Biochemist: The target is a pentapeptide repeat-containing protein from Cyanobacteriota, possibly shown as a single domain. The binder is a nanobody, and residues are counted sequentially along each chain.
Target sequence: MDAKEILGLYATGQRNFRLKDLKNLVLSHATLNGADFTGANLSGCDLSYSDLTNANLNWTNLKGSNLTGAHMRGAKMPDGRIHNDRMESANYLGT
Starting nanobody: QVQLVESGGGLVQAGDSLRLSCAASGLTFSRYTMGWFRQAPGREREFVASIRRNGSTTYGTDSVKGRFAISRDNAKNTMYLQMNSLKPEDTAVYYCAAIPEGGGLDEDIYWGQGTQVTVSS

Co-folded model of the target and the binder:
Amino acid sequence: MDAKEILGLYATGQRNFRLKDLKNLVLSHATLNGADFTGANLSGCDLSYSDLTNANLNWTNLKGSNLTGAHMRGAKMPDGRIHNDRMESANYLGT
Amino acid sequence: QVQLVESGGGLVQAGDSLRLSCAASGLTFSRYTMGWFRQAPGREREFVASIRRNGSTTYGTDSVKGRFAISRDNAKNTMYLQMNSLKPEDTAVYYCAAIPEGGGLDEDIYWGQGTQVTVSS
């Protein structure tokens, strides 16, 4: 599945992208609010400046991804915690 | 190193119950979010349930909600999945998974080798 296909499906109302292999995609500046990526492989993705508000990123692989400027308020993060204004996207790159 | 070992699978009849266990070693179990996934033949792997450090739980679909119960015993380094009212569509290999809670976005996800559950009609 490539970036054009994901964005096309999202535009038609699809929100279920669970367990998909989506590695190394360019999804910068994308509208993906409320999308369900539970268990998806998002490694190496460019998600910079994308709208991921209320998205489900639980159990995702985000290694090497770029989340600079992404909007993640209310998103469920890989470990199951809910992202809030006190979390910066870079705070998930440590330990 | 880190090992996750599932057990408790088997062949059962529709309507039966099973309890799966996931024994963890090589990690500080109480610091991890734990989860169950499953894969039926010819289908994509799907999310079944997850349990955080604080005991809060998430279930993957309405079809498992109310029938399955995830739990953890941190003193035994073990996570469980109680599966009640089993249906043939629950037939799958069930995988244990672990991800460190409170870590960065570059954390590894650890996977077990799986245990087979087969539900006859």
């Amino acid at each position: 599945m490539d970036a054009k296909e994901i964005l096309g499906l999202y535009a038609t109302g699809q929100r279920n992208f669970r367990l998909k292999d989506l590695k190394n995609l360019v999804l910068s500046h994308a509208t993906l609010n409320g999308a369900d990526f539970t268990g998806a492989n998002l490694s190496g993705c460019d998600l910079s400046y994308s709208d991921l508000t209320n998205a489900n990123l639980n159990w995702t692989n985000l290694k090497g991804s770029n989340l600079t400027g992404a909007h993640m308020r209310g998103a469920k993060m890989p470990d199951g915690r809910i992202h809030n204004d006190r979390m910066e996207s870079a705070n998930y790159l440590g330990t | 190193q880190v090992q996750l070992v599932e057990s408790g699978g088997g062949l059962v009849q529709a309507g039966d119950s099973l309890r799966l266990s996931c024994a963890a070693s090589g990690l500080t179990f109480s610091r991890y979010t734990m989860g169950w996934f499953r894969q039926a033949p010819g289908r994509e792997r799907e999310f079944v349930a997850s349990i955080r450090r604080n005991g809060s739980t998430t279930y993957g679909t309405d079809s498992v909600k109310g029938r399955f119960a995830i739990s953890r015993d941190n003193a035994k380094n073990t996570m469980y999945l109680q599966m009640n009212s089993l249906k043939p569509e629950d037939t799958a290999v069930y995988y244990c998974a672990a991800i460190p809670e409170g870590g960065g976005l570059d954390e590894d996800i650890y996977w077990g080798q799986g245990t087979q559950v087969t539900v006859s009609s």
The structures are modelled, and every verdict on binding is a computed estimate of the interface, not a measurement. The first candidate is D106E, in CDR3. What does D106 touch?

Structural biologist: It makes only slight contact with target K63 and G64. The swap is predicted to leave binding about unchanged, so the baseline stays as it is. E106 packs against K63 and its side chain hydrogen-bonds to the backbone of G64. Both residues are acidic, which probably explains why K63 tolerates either.

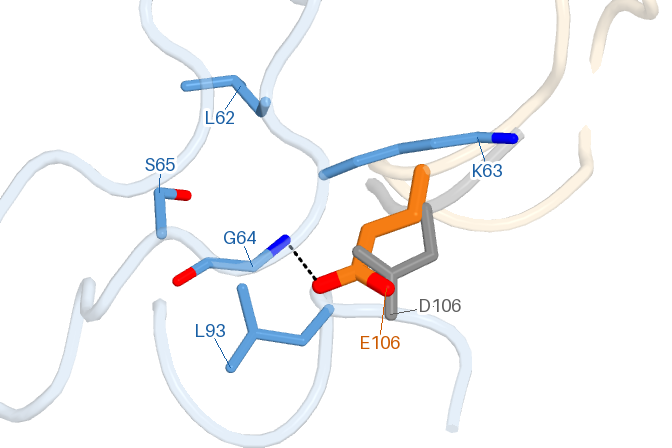
Close-up of D106E, with the old side chain in gray, the new one in orange and target residues L62, K63, G64, S65 and L93 in blue. The close-ups each come from a single predicted structure, whose polar contacts are dashed; the text follows the consensus of the predictions, so the two can differ.

Biochemist: Next is T58W in CDR2. T58 hydrogen-bonds to target K76, and tryptophan would give that up for a large aromatic ring.

Structural biologist: The swap is computed to be favorable, so W58 joins the baseline. The new ring lies lightly against target R18, N56, N58 and K76, while binder S50 loses its packing on W59. The broader aromatic surface may outweigh the lost hydrogen bond, though contacts this light make that tentative.

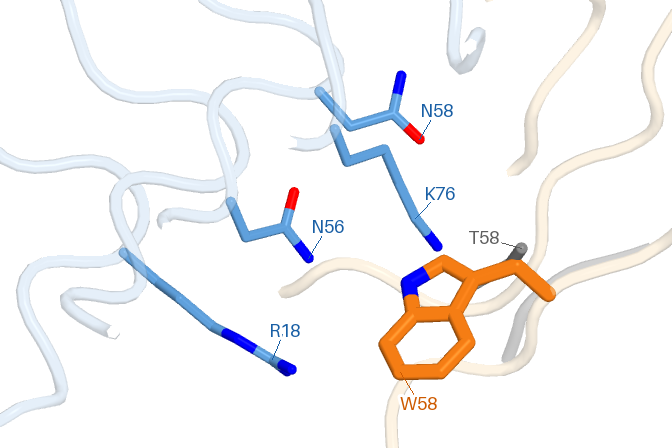
Close-up of T58W, with target residues R18, N56, N58 and K76.

Biochemist: S50, also in CDR2, hydrogen-bonds to target W59. What does S50N do?

Structural biologist: Predicted affinity is essentially level, and S50 stays in the baseline. N50 keeps the hydrogen bond to W59 and adds packing on it, but binder T33 no longer packs on target D79. Asparagine is polar like serine, so it can plausibly fill the same role.

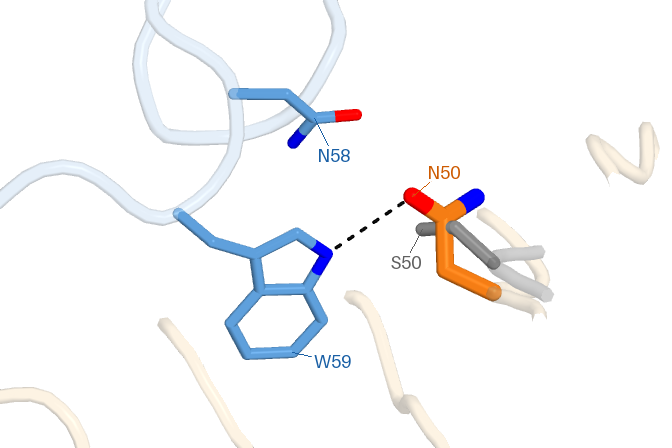
Close-up of S50N, with target residues N58 and W59.

Biochemist: And S50G, at the same position, which removes the side chain that bonds to W59?

Structural biologist: That one is predicted to weaken binding severely, and the baseline keeps S50. The model is too uncertain of the complex to assign G50 any contacts. Glycine has no side chain to offer W59, which is a likely part of the problem.

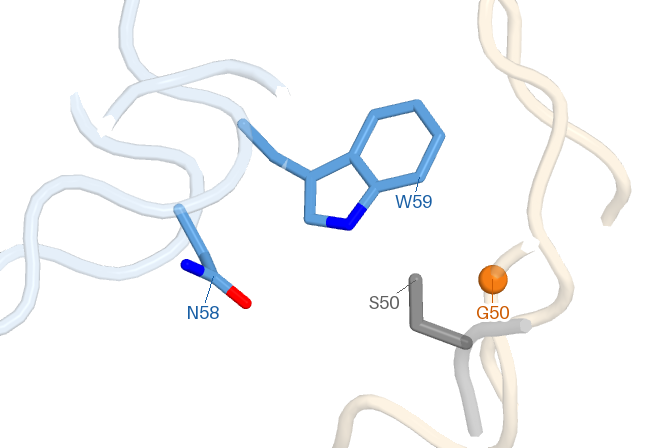
Close-up of S50G, with target residues N58 and W59.

Biochemist: Now E107S in CDR3. E107 only grazes target K63, but it is an acid near a lysine.

Structural biologist: Predicted affinity is higher, and S107 is carried forward. The serine grazes K63 just as the glutamate did, so the contacts don't explain the gain.

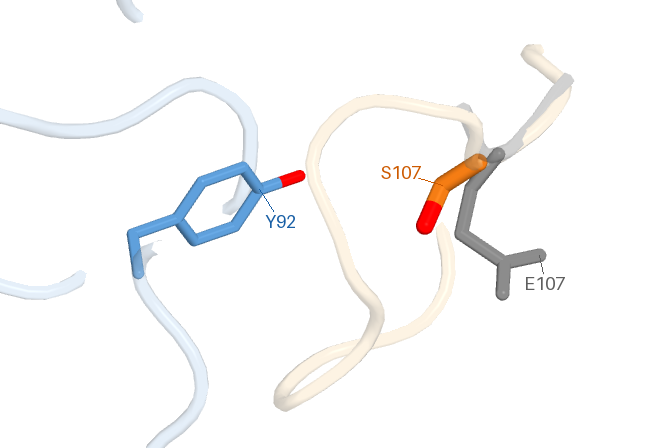
Close-up of E107S, with target residue Y92.

Biochemist: Back to position 50, where S50 still hydrogen-bonds to target W59. What about S50D?

Structural biologist: It is predicted neither to improve nor to impair binding noticeably, so serine remains. D50 hydrogen-bonds to both N58 and W59 and packs on W59. Elsewhere, L105 gains packing on P78 and the backbone of D106 bonds to K63, while T33 loses D79 and W58 loses N56. Another small polar side chain seems to serve here, with gains and losses roughly offsetting.

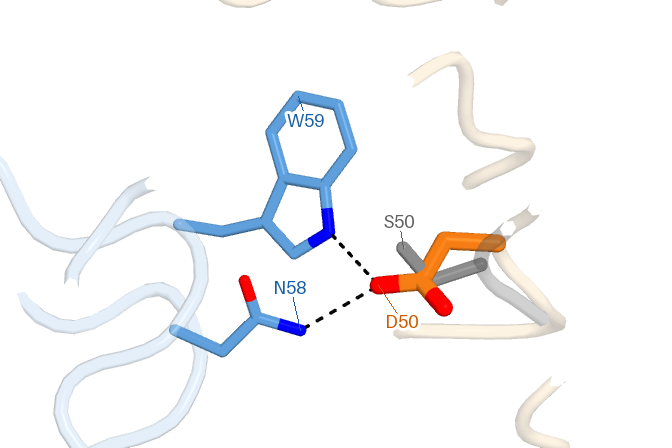
Close-up of S50D, with target residues N58 and W59.

Biochemist: G103 in CDR3 lightly touches target D79 and Y92. Does G103Y make more of that spot?

Structural biologist: Not measurably in the model: predicted binding is about the same, and G103 stays. Y103 only skims Y92, although binder L105 picks up packing on P78. The added aromatic ring finds little to rest on, which may be why it brings no gain.

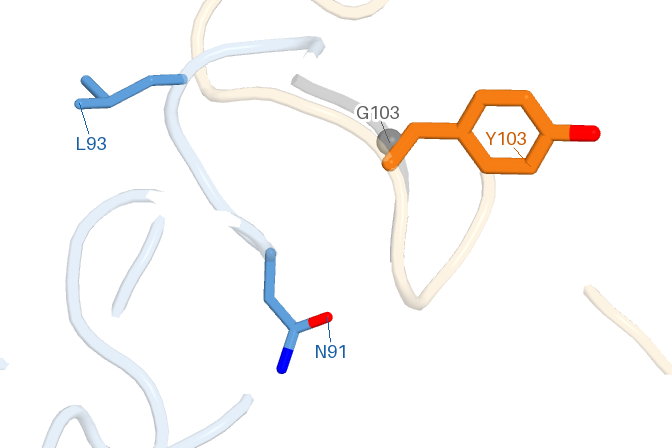
Close-up of G103Y, with target residues N91 and L93.

Biochemist: A98, in CDR3, lies lightly against target W59. The candidate is A98F.

Structural biologist: This swap is computed to be strongly unfavorable, so A98 is kept. F98 still has only light contact with W59. Around it, S50 trades its hydrogen bond to W59 for packing, R45 loses L19, and L105 gains L93. The likely trouble is size, since the larger ring gains no firm contact of its own while its neighbors shift.

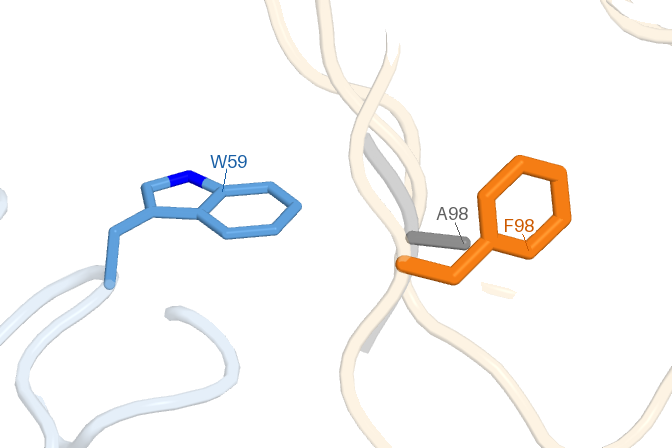
Close-up of A98F, with target residue W59.

Biochemist: I99, further along CDR3, packs on target W59 and P78. What happens with I99S?

Structural biologist: Predicted affinity is far lower, and I99 stays. The complex isn't modelled with enough confidence to describe what S99 touches. Serine is smaller and more polar, so it probably can't replace isoleucine's greasy contact with W59 and P78.

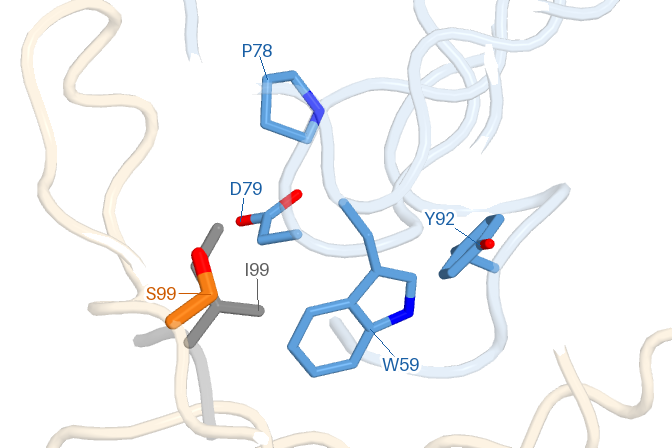
Close-up of I99S, with target residues W59, P78, D79 and Y92.

Biochemist: The next candidate joins three swaps, S50D+G104P+L105M. S50 bonds to W59, G104 grazes N91 and Y92, and L105 packs on L62, L67 and Y92, all on the target.

Structural biologist: Together they are predicted to strengthen binding, and all three enter the baseline. D50 bonds to and packs on W59, P104 packs on G94, and M105 keeps its old partners while adding M77 and P78. R52 also gains a hydrogen bond to the backbone of G80, and the backbones of G103 and D106 bond to R81 and K63. T33 loses D79, and W58 loses N56. The wider nonpolar contact of M105 may help, but S50D was neutral alone and nothing separates the other two.

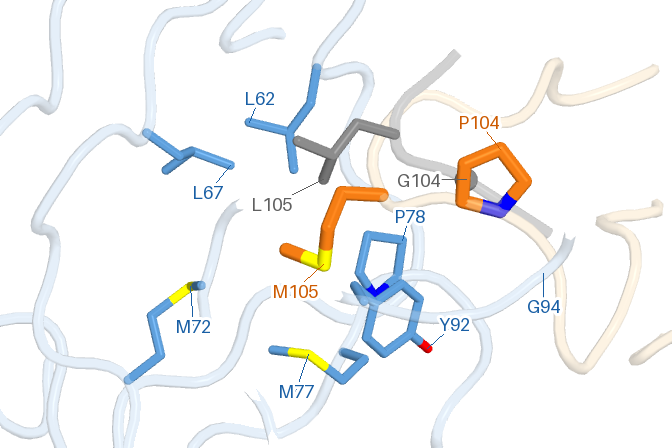
Close-up of G104P and L105M, with target residues L62, L67, M72, M77, P78, Y92 and G94.

Biochemist: E101 in CDR3 packs on target D79. E101K reverses its charge.

Structural biologist: The reversal is predicted to impair binding badly, so E101 stays. No K101 contact can be read with confidence. A lysine might be expected to suit D79, but R81 is close by, and repulsion from it is one possible reason.

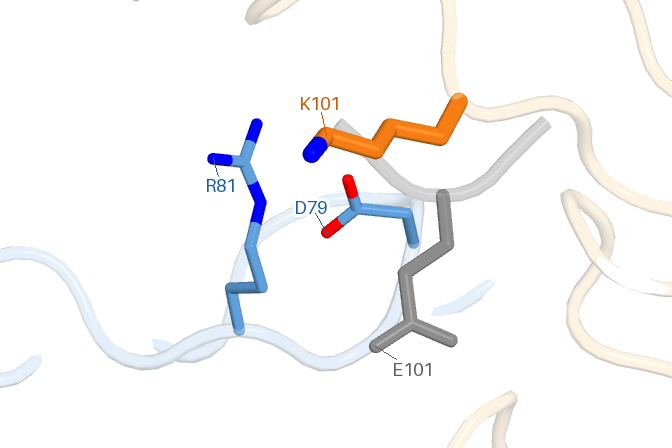
Close-up of E101K, with the variant laid onto the earlier design's pose and target residues D79 and R81.

Biochemist: Then E101K+G102P+P104W. In the baseline, E101 packs on target D79, the backbone of G102 bonds to D79, and P104 packs on G94.

Structural biologist: Predicted affinity drops sharply, and none of the three is kept. The binder shifts on the target. K101 has no lasting contact, P102 packs on D79, and W104 reaches L62, L67 and S89. R52 now engages D79 but loses its bond to G80 and its packing on R81. E101K was already harmful alone in the predictions, so the blame due to the other two stays unknown.

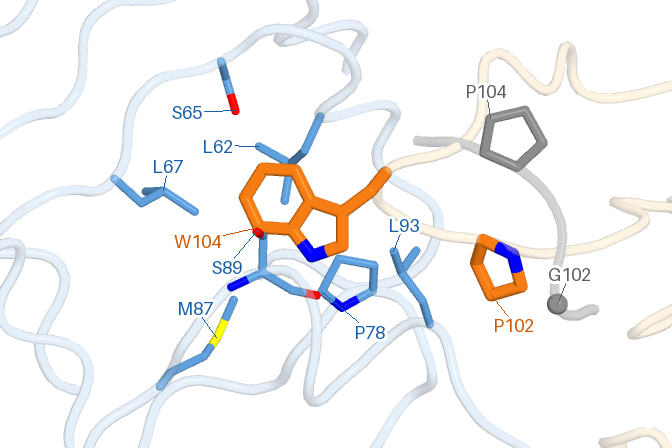
Close-up of G102P and P104W, with the old binder laid onto the new pose and target residues L62, S65, L67, P78, M87, S89 and L93.

Biochemist: D50 now hydrogen-bonds to target W59 and packs on it. What does D50W do?

Structural biologist: It is computed to be highly unfavorable, and D50 stays. The placement of W50 is too uncertain to read contacts from. A bulky aromatic in place of a small polar residue is probably too large here.

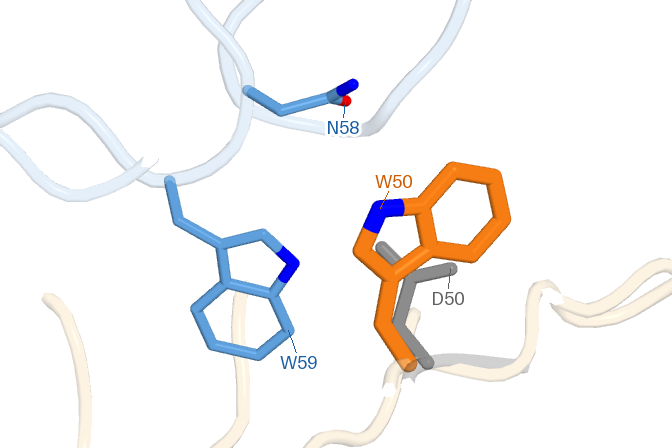
Close-up of D50W, with target residues N58 and W59.

Biochemist: R52 in CDR2 packs on target G80 and R81, and its side chain bonds to the backbone of G80. The candidate is R52H.

Structural biologist: The swap is predicted to weaken binding greatly, so the arginine remains. H52 still packs on G80 but loses both the hydrogen bond and R81. Histidine's shorter side chain likely can't cover the same ground.

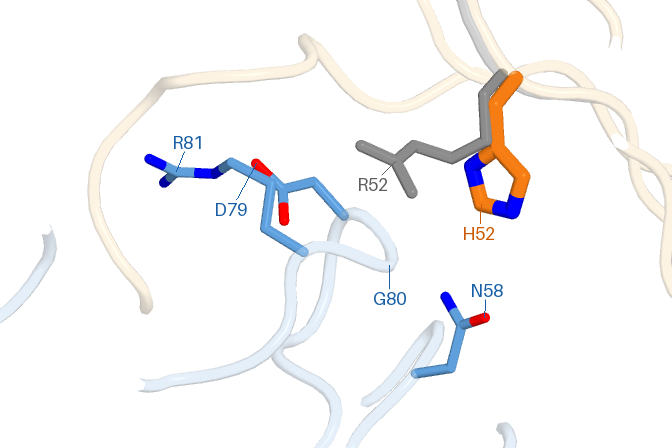
Close-up of R52H, with target residues N58, D79, G80 and R81.

Biochemist: Another triple: A98S+P104Y+S107R. A98 lightly touches target W59, P104 packs on G94, and S107 grazes K63.

Structural biologist: Predicted affinity is much lower, and the baseline is unchanged. Yet Y104 gains a great deal, packing on L62, M77, P78, D79, Y92 and L93 and hydrogen-bonding to D79. S98 still only brushes W59, and R107 grazes N61 and K63. Against that, R45 loses L19, F47 loses T38, R52 loses R81, and E101 sits near the like-charged D79. R107 also brings a positive charge beside K63, a plausible cost, but the three swaps can't be told apart.

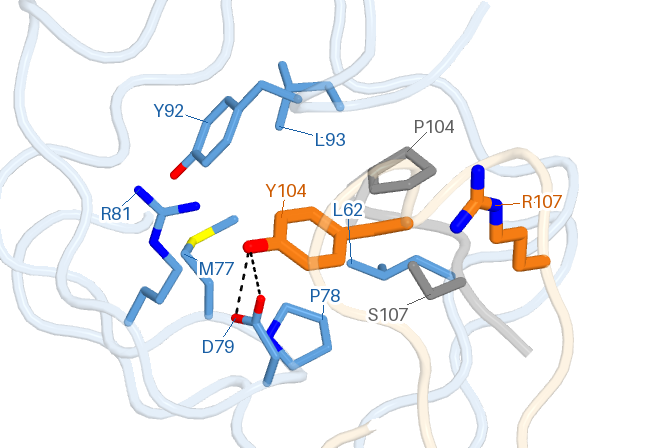
Close-up of P104Y and S107R, with target residues L62, M77, P78, D79, R81, Y92 and L93.

Biochemist: Now A97Q+A98S+D108I, all in CDR3. A97 packs on target W59, A98 touches it lightly, and D108 forms a salt bridge with K63.

Structural biologist: The trio is predicted to impair binding heavily, so all three original residues stay. Q97 still packs on W59 and S98 still brushes it, but I108 has no lasting contact, and the D106 backbone loses its bond to K63. Isoleucine can't form a salt bridge, which probably contributes, though the swaps were not separated.

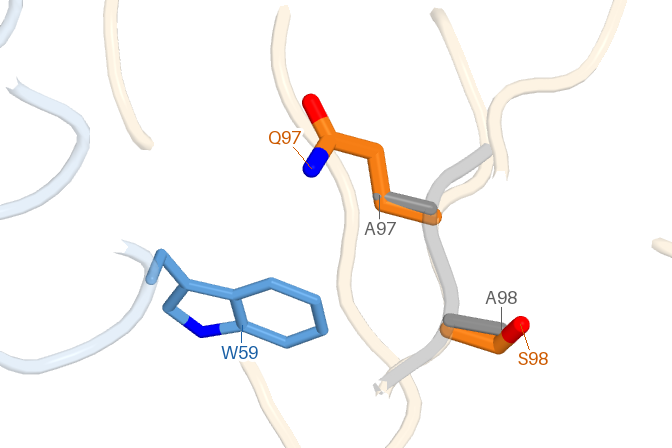
Close-up of A97Q and A98S, with target residue W59.

Biochemist: And A97Y alone, where A97 packs on target W59?

Structural biologist: Predicted affinity falls steeply, and A97 is retained. The model gives no dependable view of Y97's contacts. Tyrosine is far bulkier than alanine, so crowding near W59 is a reasonable guess.

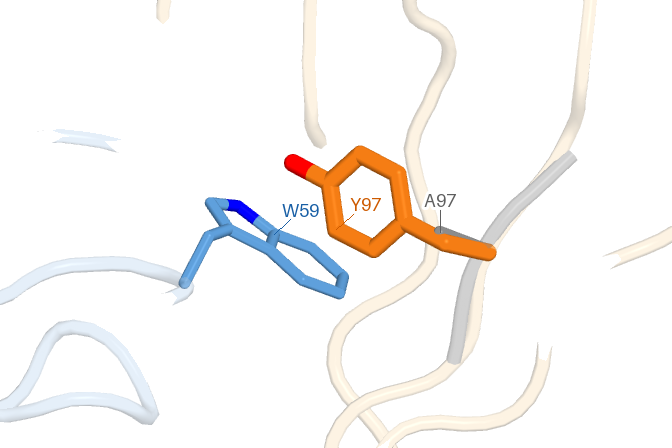
Close-up of A97Y, with the variant laid onto the earlier design's pose and target residue W59.

Biochemist: Next, R52K+G103W+I109F. R52 holds target G80 and R81, the backbone of G103 bonds to R81, and I109 packs on W59.

Structural biologist: This combination is computed to be very unfavorable, and the baseline stands. K52 packs only on G80, W103 packs on L62 and P78, and F109 packs on W59 and T60. M105 gains S65 but loses M77 and P78, and the D106 backbone releases K63. The bulky W103 may be displacing M105, but no single swap can be blamed.

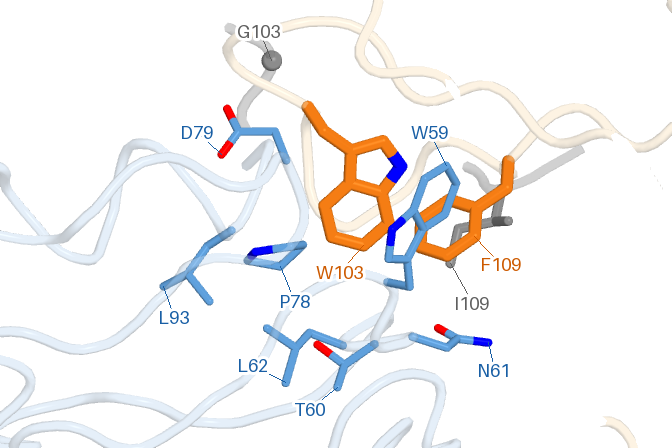
Close-up of G103W and I109F, with target residues W59, T60, N61, L62, P78, D79 and L93.

Biochemist: D108 forms a salt bridge with target K63. Does D108S matter?

Structural biologist: Hardly, by the prediction: binding comes out about the same, and D108 stays. S108 hydrogen-bonds to K63 instead, so a polar contact probably suffices in place of the charge pair.

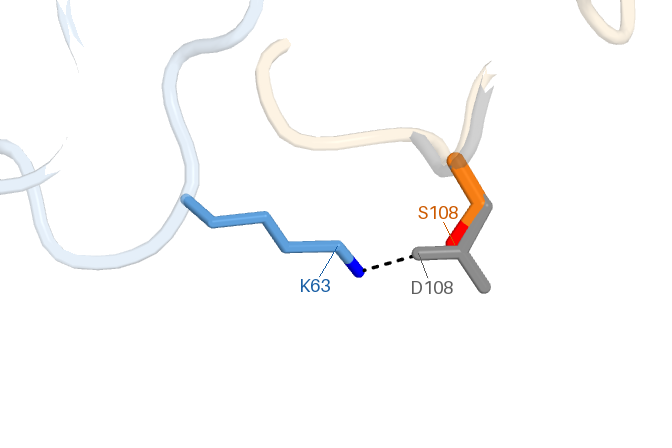
Close-up of D108S, with target residue K63.

Biochemist: Which design ends up best?

Structural biologist: The baseline carrying T58W, E107S, S50D, G104P and L105M. Its predicted affinity is far higher than the starting nanobody's.
Best design: QVQLVESGGGLVQAGDSLRLSCAASGLTFSRYTMGWFRQAPGREREFVADIRRNGSTWYGTDSVKGRFAISRDNAKNTMYLQMNSLKPEDTAVYYCAAIPEGGPMDSDIYWGQGTQVTVSS

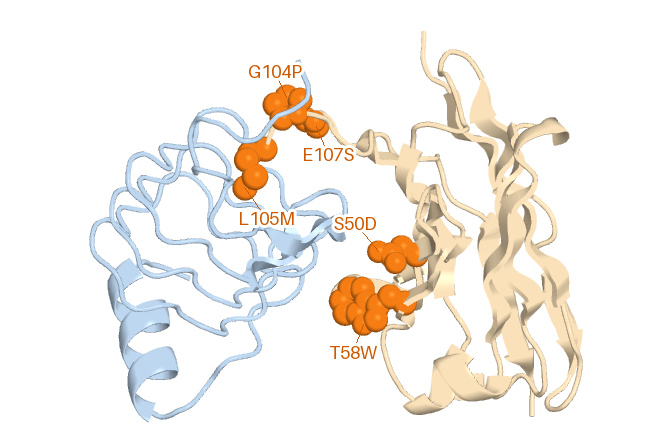
The whole final complex, with the target in pale blue, the binder in pale orange and the side chains that differ from the start as orange spheres.

Biochemist: So what does this target want from a binder?

Structural biologist: The predictions favor a compact, mixed surface around target W59. Position 50 wants a small polar side chain: serine, asparagine and aspartate score alike, while glycine and tryptophan do badly. Keep A97 and A98 small, since a large aromatic at either is predicted to be costly. Keep I99 greasy for W59 and P78.

At the G80 and R81 edge, keep R52. Histidine falls short, and lysine appears only in a failed combination. Keep E101 acidic beside D79, because lysine fails alone and in company.

Tryptophan at 58 is favored. So is methionine at 105 with proline at 104, although that pair was never tested apart from D50. Larger aromatics at 104 appear only in losing combinations, despite their many contacts. Facing K63, position 106 accepts either acid, position 108 accepts aspartate or serine, and serine at 107 is favored for reasons the contacts don't show. Above all, avoid judging a swap by how much it touches: the predictions penalize several bulky side chains that gain new contacts.